# Point mutations in a minibinder against an oomycete COX assembly protein

The starting design was a helical minibinder of 77 residues, modelled against a COX assembly mitochondrial protein from Oomycota.

Target sequence: MHTPLDRPHPDCQAEIKALLECHEENPYAKFFGACGDVKTALDWCFREEKVRIRSENFQRAKASDAYVRQKMQERRDRVAAEQKAKAEAKASEAAAAN

Starting binder sequence: NPMIRLFRRMIRNIRRRIRRLRRRKRRLQRMLRAAKKDRDKIQDMIDQVEIDLILLEFELGEHEEMLQMLLIAAANN

This is the structural model for those sequences.
Amino acid sequence: MHTPLDRPHPDCQAEIKALLECHEENPYAKFFGACGDVKTALDWCFREEKVRIRSENFQRAKASDAYVRQKMQERRDRVAAEQKAKAEAKASEAAAAN
Amino acid sequence: NPMIRLFRRMIRNIRRRIRRLRRRKRRLQRMLRAAKKDRDKIQDMIDQVEIDLILLEFELGEHEEMLQMLLIAAANN
């Protein structure tokens, strides 16, 4: 038996357990309106979990963007240093030729 | 069997609600991709549709299991 509640919901395990226990305690009434309060609590817990996960994803993306910007700046600094060194070498050659 | 008919009707209703939510989710996702609209507000609506789908799919599984038990019992008479 596959159930959508088998997937990891780390913030909401207590609320999932409460719903499953309510269904176990009410094997027929669950089809006719029982366990609504527990379902509402789980709905709320899932909502809060999604907010937390989205916040973590944003922070991870922000950190990844900062790393990429740092590496691109390091490359630009290396290229600029190489061009400066090349120009200085060229200027030295011109001066020596005089 | 009147219980079998009842649960078949309940399952059809749940499946209709799931289809409506899936269409709503797709519409909201298209709006999010295309829009200069408030991304946070549309994302909250998508999140709630996803939560509603999880709970409805759980309910559907419970109803399908009961229907199978009723069908087996009827076949074994």

The binder's second helix supplied most of the interface. Its I51, I54, L55 and F58 lay along a largely nonpolar target surface that included L5, L19, L42 and F46, while nearby acidic residues paired with target K30, K39, K50 and R54. From the first helix, binder L6 and F7 met the target's aromatic patch at F31 and F32.

All structures were computed, and the effect of each mutation on binding was likewise calculated rather than measured. Each mutant was made from, and compared with, the best design so far, called the baseline.

## E62S

Binder E62, in the second helix, hydrogen-bonded to target H23 and formed a salt bridge with target K30. Compared with the baseline, E62S produced far looser predicted binding. The mutant could not be placed reliably on the target. Serine was probably too short to reach these partners and had no charge to offer the lysine.

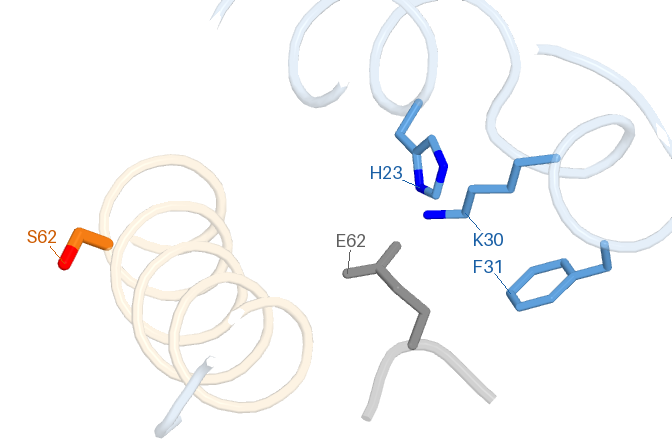
E62S laid onto the baseline pose near target H23, K30 and F31, with the old side chain gray, the new one orange and target residues blue. The close-ups each come from a single predicted structure, whose polar contacts are dashed; the discussion ignores those that don't recur across predictions.

## I54E

Binder I54, midway along the second helix, rested against target P4 and F46. Predicted binding after I54E improved greatly, and this mutant became the baseline. The glutamate contacted target L5, R7 and H9 and hydrogen-bonded to H9, while binder E62 settled against target K30. The position apparently bordered a polar part of the target's N-terminal loop, which isoleucine could not exploit.

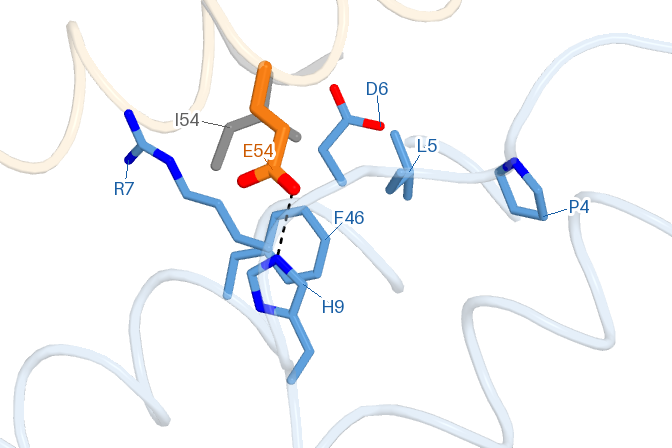
I54E with target P4, L5, R7, H9 and F46.

## E50Q

One turn earlier, binder E50 formed a salt bridge with target K50. E50Q was expected to weaken binding severely. The glutamine only grazed target R7 and K50, and target R54 exchanged its contact with binder Q43 for a salt bridge with binder D44. Because glutamine nearly matches glutamate in size, the missing charge was the likely cause.

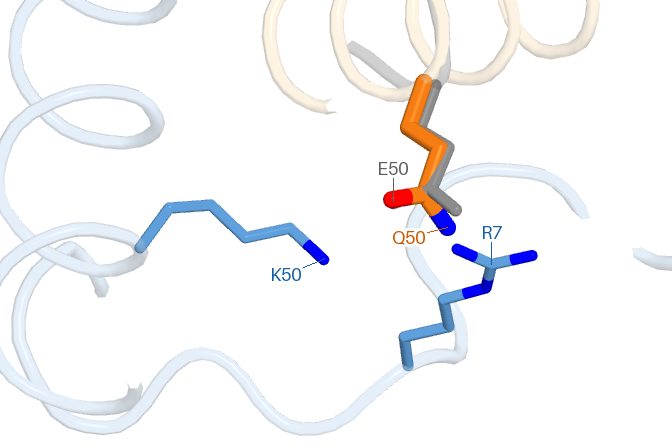
E50Q with target R7 and K50.

## F58V

Binder F58, in the second helix, nestled among target H2, L5, L19, L20 and H23. Relative to the baseline, F58V gave much looser computed binding. Valine reached only target P4 and L5, suggesting that the large ring was needed to span the space between the target's loop and helix.

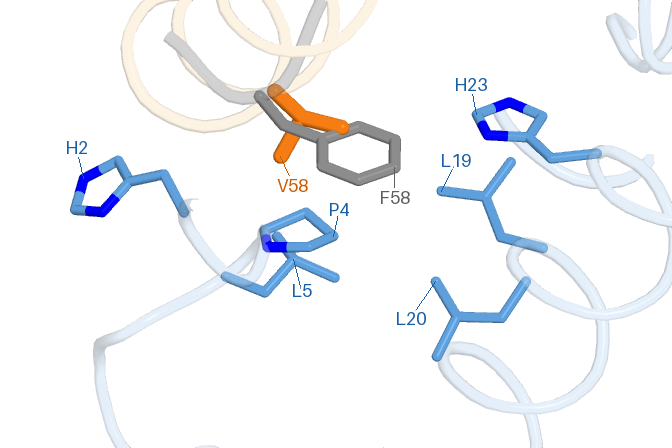
F58V with target H2, P4, L5, L19, L20 and H23.

## F7L

Binder F7, in the first helix, lay against target F31 and F32. Modelled binding deteriorated sharply after F7L. The leucine kept no consistent hold on the target, although binder M10 now touched target F32. Hydrophobicity alone seemed insufficient here without the reach and flat face of a ring.

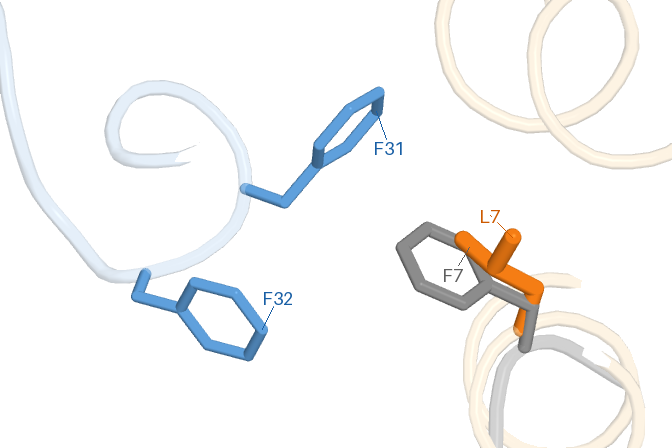
F7L with target F31 and F32.

## D47P

Binder D47, in the second helix, touched target K50 and formed a salt bridge with target R54. D47P was expected to weaken binding greatly, and no dependable bound arrangement emerged. Proline removed the charge and, lacking a backbone amide hydrogen, probably disturbed the helix as well.

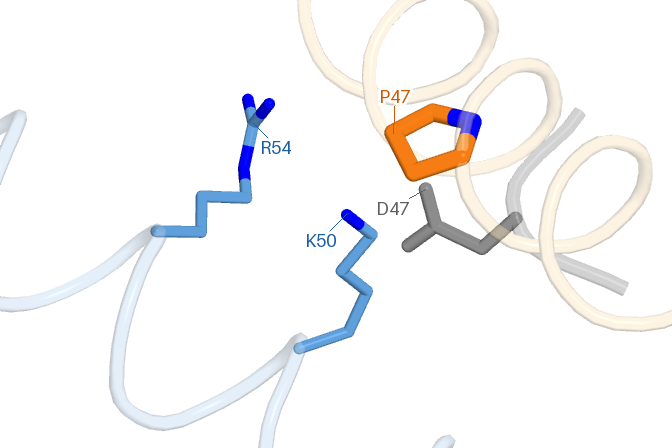
D47P with target K50 and R54.

## E54M

The baseline's E54 contacted target L5, R7 and H9, with a hydrogen bond to the histidine. E54M produced far looser predicted binding. Methionine lay against target H9 and F46 but made no hydrogen bond. Both nonpolar residues at this position thus fell well short of glutamate, pointing to its hydrogen bond, and perhaps its charge near target R7, as the advantage.

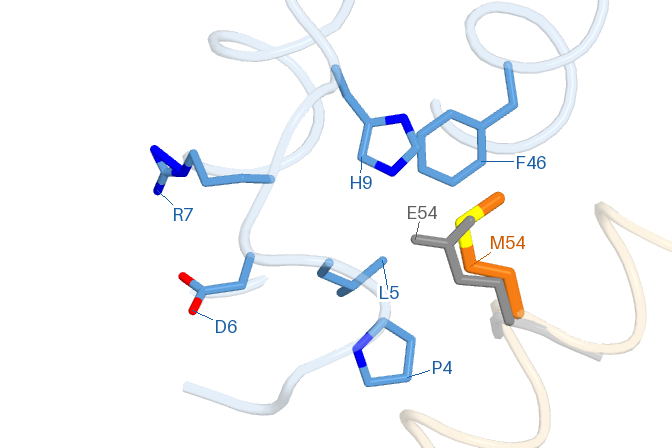
E54M with target L5, R7, H9 and F46.

## M66F

Binder M66, late in the second helix, sat against target Y28 and F31. Computed binding improved after M66F, which joined I54E in the baseline. Phenylalanine kept the same partners, while binder Q48 lost its hydrogen bond to target R47. A rigid ring plausibly fitted these aromatic neighbours better than flexible methionine did.

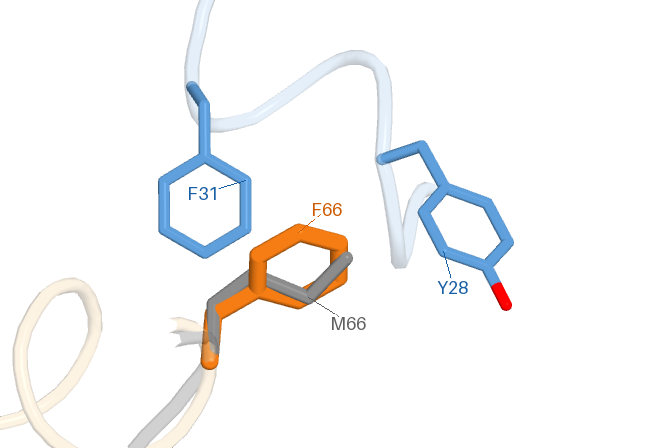
M66F with target Y28 and F31.

## D44L

Binder D44, early in the second helix, had no persistent target partner. D44L was expected to leave binding about as it was, and was not retained. The leucine brushed target V51, and binder Q48 regained its hydrogen bond to target R47. So peripheral a leucine probably buried too little surface to matter.

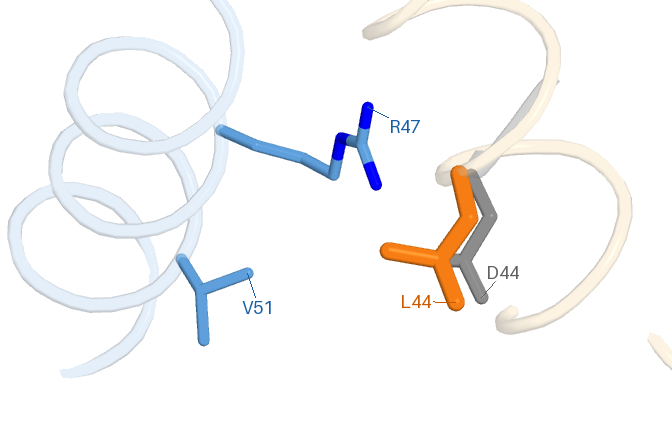
D44L with target R47 and V51.

## L55F

In the baseline, binder L55 touched target L42 from the middle of the second helix. L55F gave roughly equivalent predicted binding, so leucine stayed. The ring contacted target K39, L42, D43 and F46. Binder Q48 bonded to target R47, but binder I51 lost contact with target D43. The site appeared to accommodate extra bulk without rewarding it.

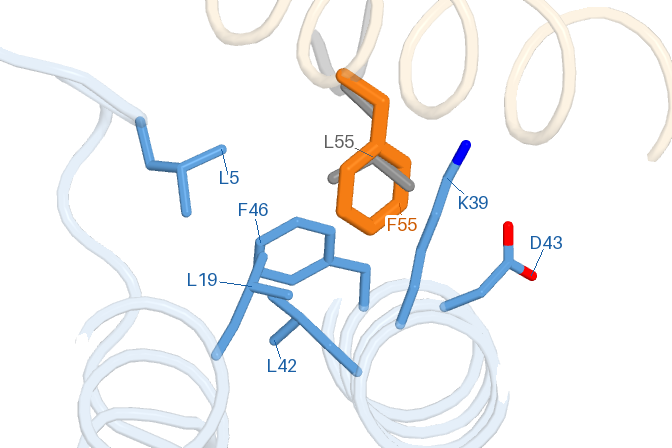
L55F with target K39, L42, D43 and F46.

## Q48N

Binder Q48, in the second helix, hydrogen-bonded to target D43 in the baseline. Predicted binding deteriorated greatly after Q48N. The asparagine leaned on target R47 and hydrogen-bonded to it. Binder D44 and D52 gained salt bridges with target R54 and R47, respectively, while binder E59 lost its bridge to target K39, and binder Q43 and I51 lost contact with target R54 and D43. These mixed changes did not clearly explain so large a decline.

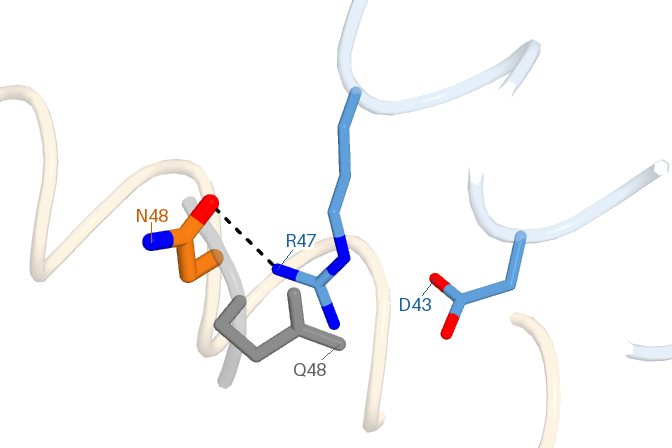
Q48N with target D43 and R47.

## F66D

The baseline's F66 rested on target Y28 and F31. F66D was expected to weaken binding drastically, and the mutant's position on the target was uncertain. A small, charged side chain presumably suited this aromatic patch far less than either methionine or phenylalanine.

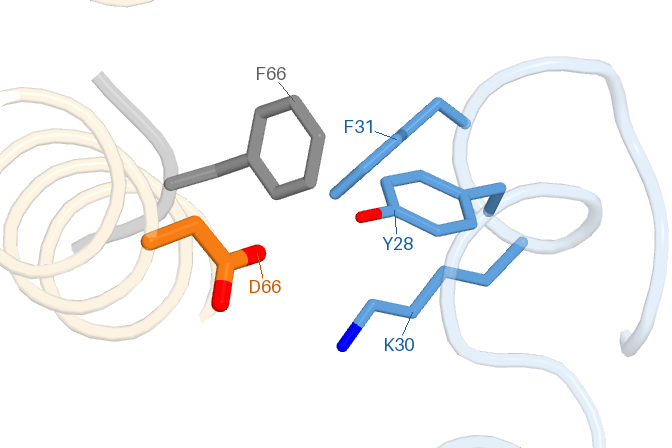
F66D with target Y28, K30 and F31.

## Q48D

Binder Q48, still hydrogen-bonded to target D43, was next changed to aspartate. Compared with the baseline, Q48D produced about equivalent modelled binding and was not carried forward. The aspartate formed salt bridges with target R47 and K50, as binder D44 did with target K50 and R54. However, binder E50 lost its bridge to target K50, and binder Q43 and I51 again lost contacts. Since asparagine is similarly short, the added charge may have offset a cost of shortening the side chain.

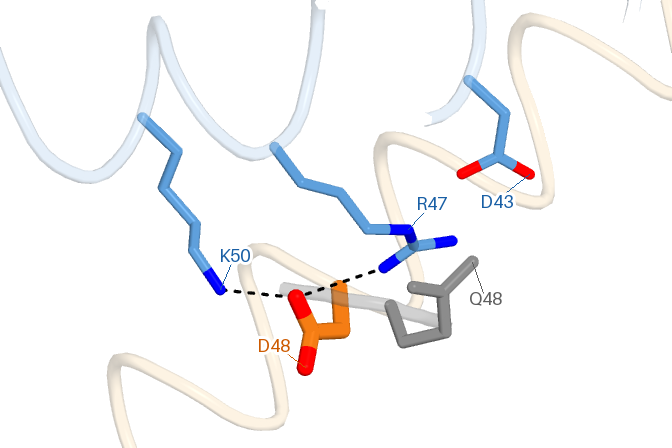
Q48D with target D43, R47 and K50.

## D47P with M66F present

D47P recurred in the newer baseline, where binder D47 still engaged target K50 and R54. Predicted binding deteriorated steeply, and once more no reliable complex was obtained. The phenylalanine at binder position 66 evidently could not compensate for the missing charge and probable helix distortion.

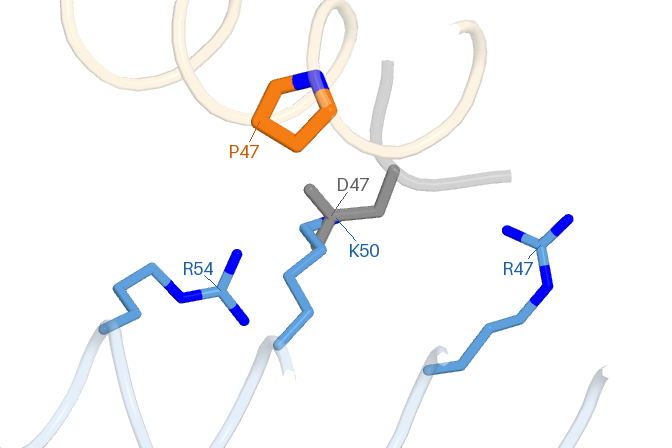
D47P with target R47, K50 and R54.

## L71I

Binder L71, near the end of the second helix, made no lasting contact with the target. L71I was expected to leave binding essentially unchanged and was not kept. Isoleucine also stayed clear of the target, which probably explained the tolerance, although binder Q48 regained its bond to target R47.

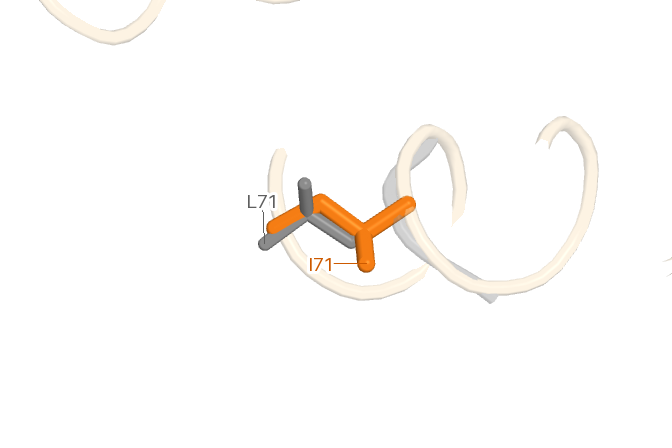
L71I, with no target residue near enough to be drawn.

## E64K

Binder E64, also in the second helix, lacked a regular target partner. E64K gave predicted binding comparable to that of the baseline, which was retained. Lysine found no stable partner either, suggesting that charge mattered little at this position.

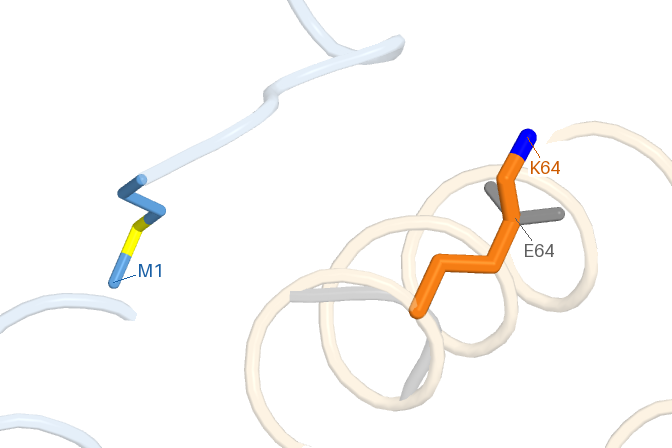
E64K with target M1.

## I51F

Binder I51, in the second helix, fitted among target D43, F46, R47 and K50. Computed binding deteriorated greatly after I51F. The ring kept only target F46 and K50 as partners. Binder Q43, Q48 and E50 lost their links to target R54, D43 and K50, respectively, although binder D44, E54 and L55 gained contacts. The larger side chain probably crowded a snug site and displaced its polar neighbours.

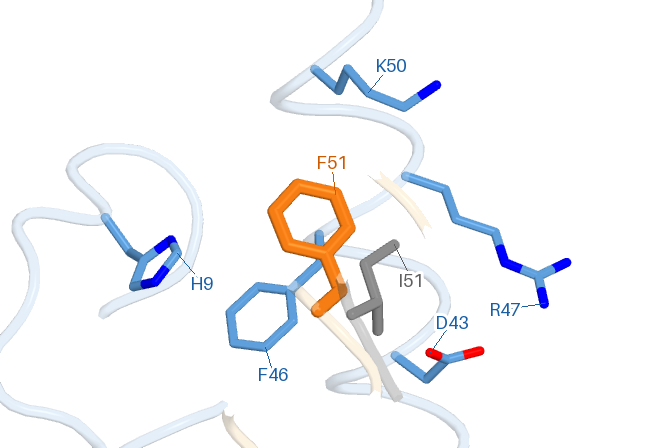
I51F with target H9, D43, F46, R47 and K50.

## The resulting design and the target's preferences

The best design carried I54E and M66F. Its predicted binding was far better than that of the starting design, and its interface was modelled with confidence.

Final binder sequence: NPMIRLFRRMIRNIRRRIRRLRRRKRRLQRMLRAAKKDRDKIQDMIDQVEIDLELLEFELGEHEEFLQMLLIAAANN

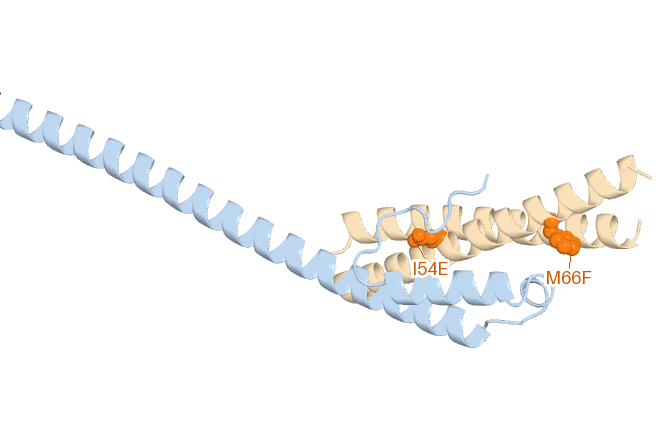
The final complex, with the target pale blue, the binder pale orange and the I54E and M66F side chains as orange spheres.

The predictions favored a binder helix with a well-fitted nonpolar centre: a compact branched residue at position 51, leucine or phenylalanine at 55, and a large ring at 58. Aromatic side chains at binder positions 7 and 66 best suited the target patch formed by Y28, F31 and F32. Around these, the models favored acidic binder residues, with E54 bonded to target H9, E50 paired with target K50, and E62 engaging target H23 and K30. Binder D47 paired with target R54, although proline, its only replacement, could not separate the value of the charge from that of an intact helix.

The changes to avoid in the binder, by these predictions, were removing the acids at 50, 54 or 62, shrinking the rings at 7 or 58, and introducing phenylalanine at 51, aspartate at 66 or proline at 47. Position 48 accepted glutamine or aspartate but not asparagine. The mutations at binder positions 44, 64 and 71, at or beyond the edge of the interface, offered no predicted gain.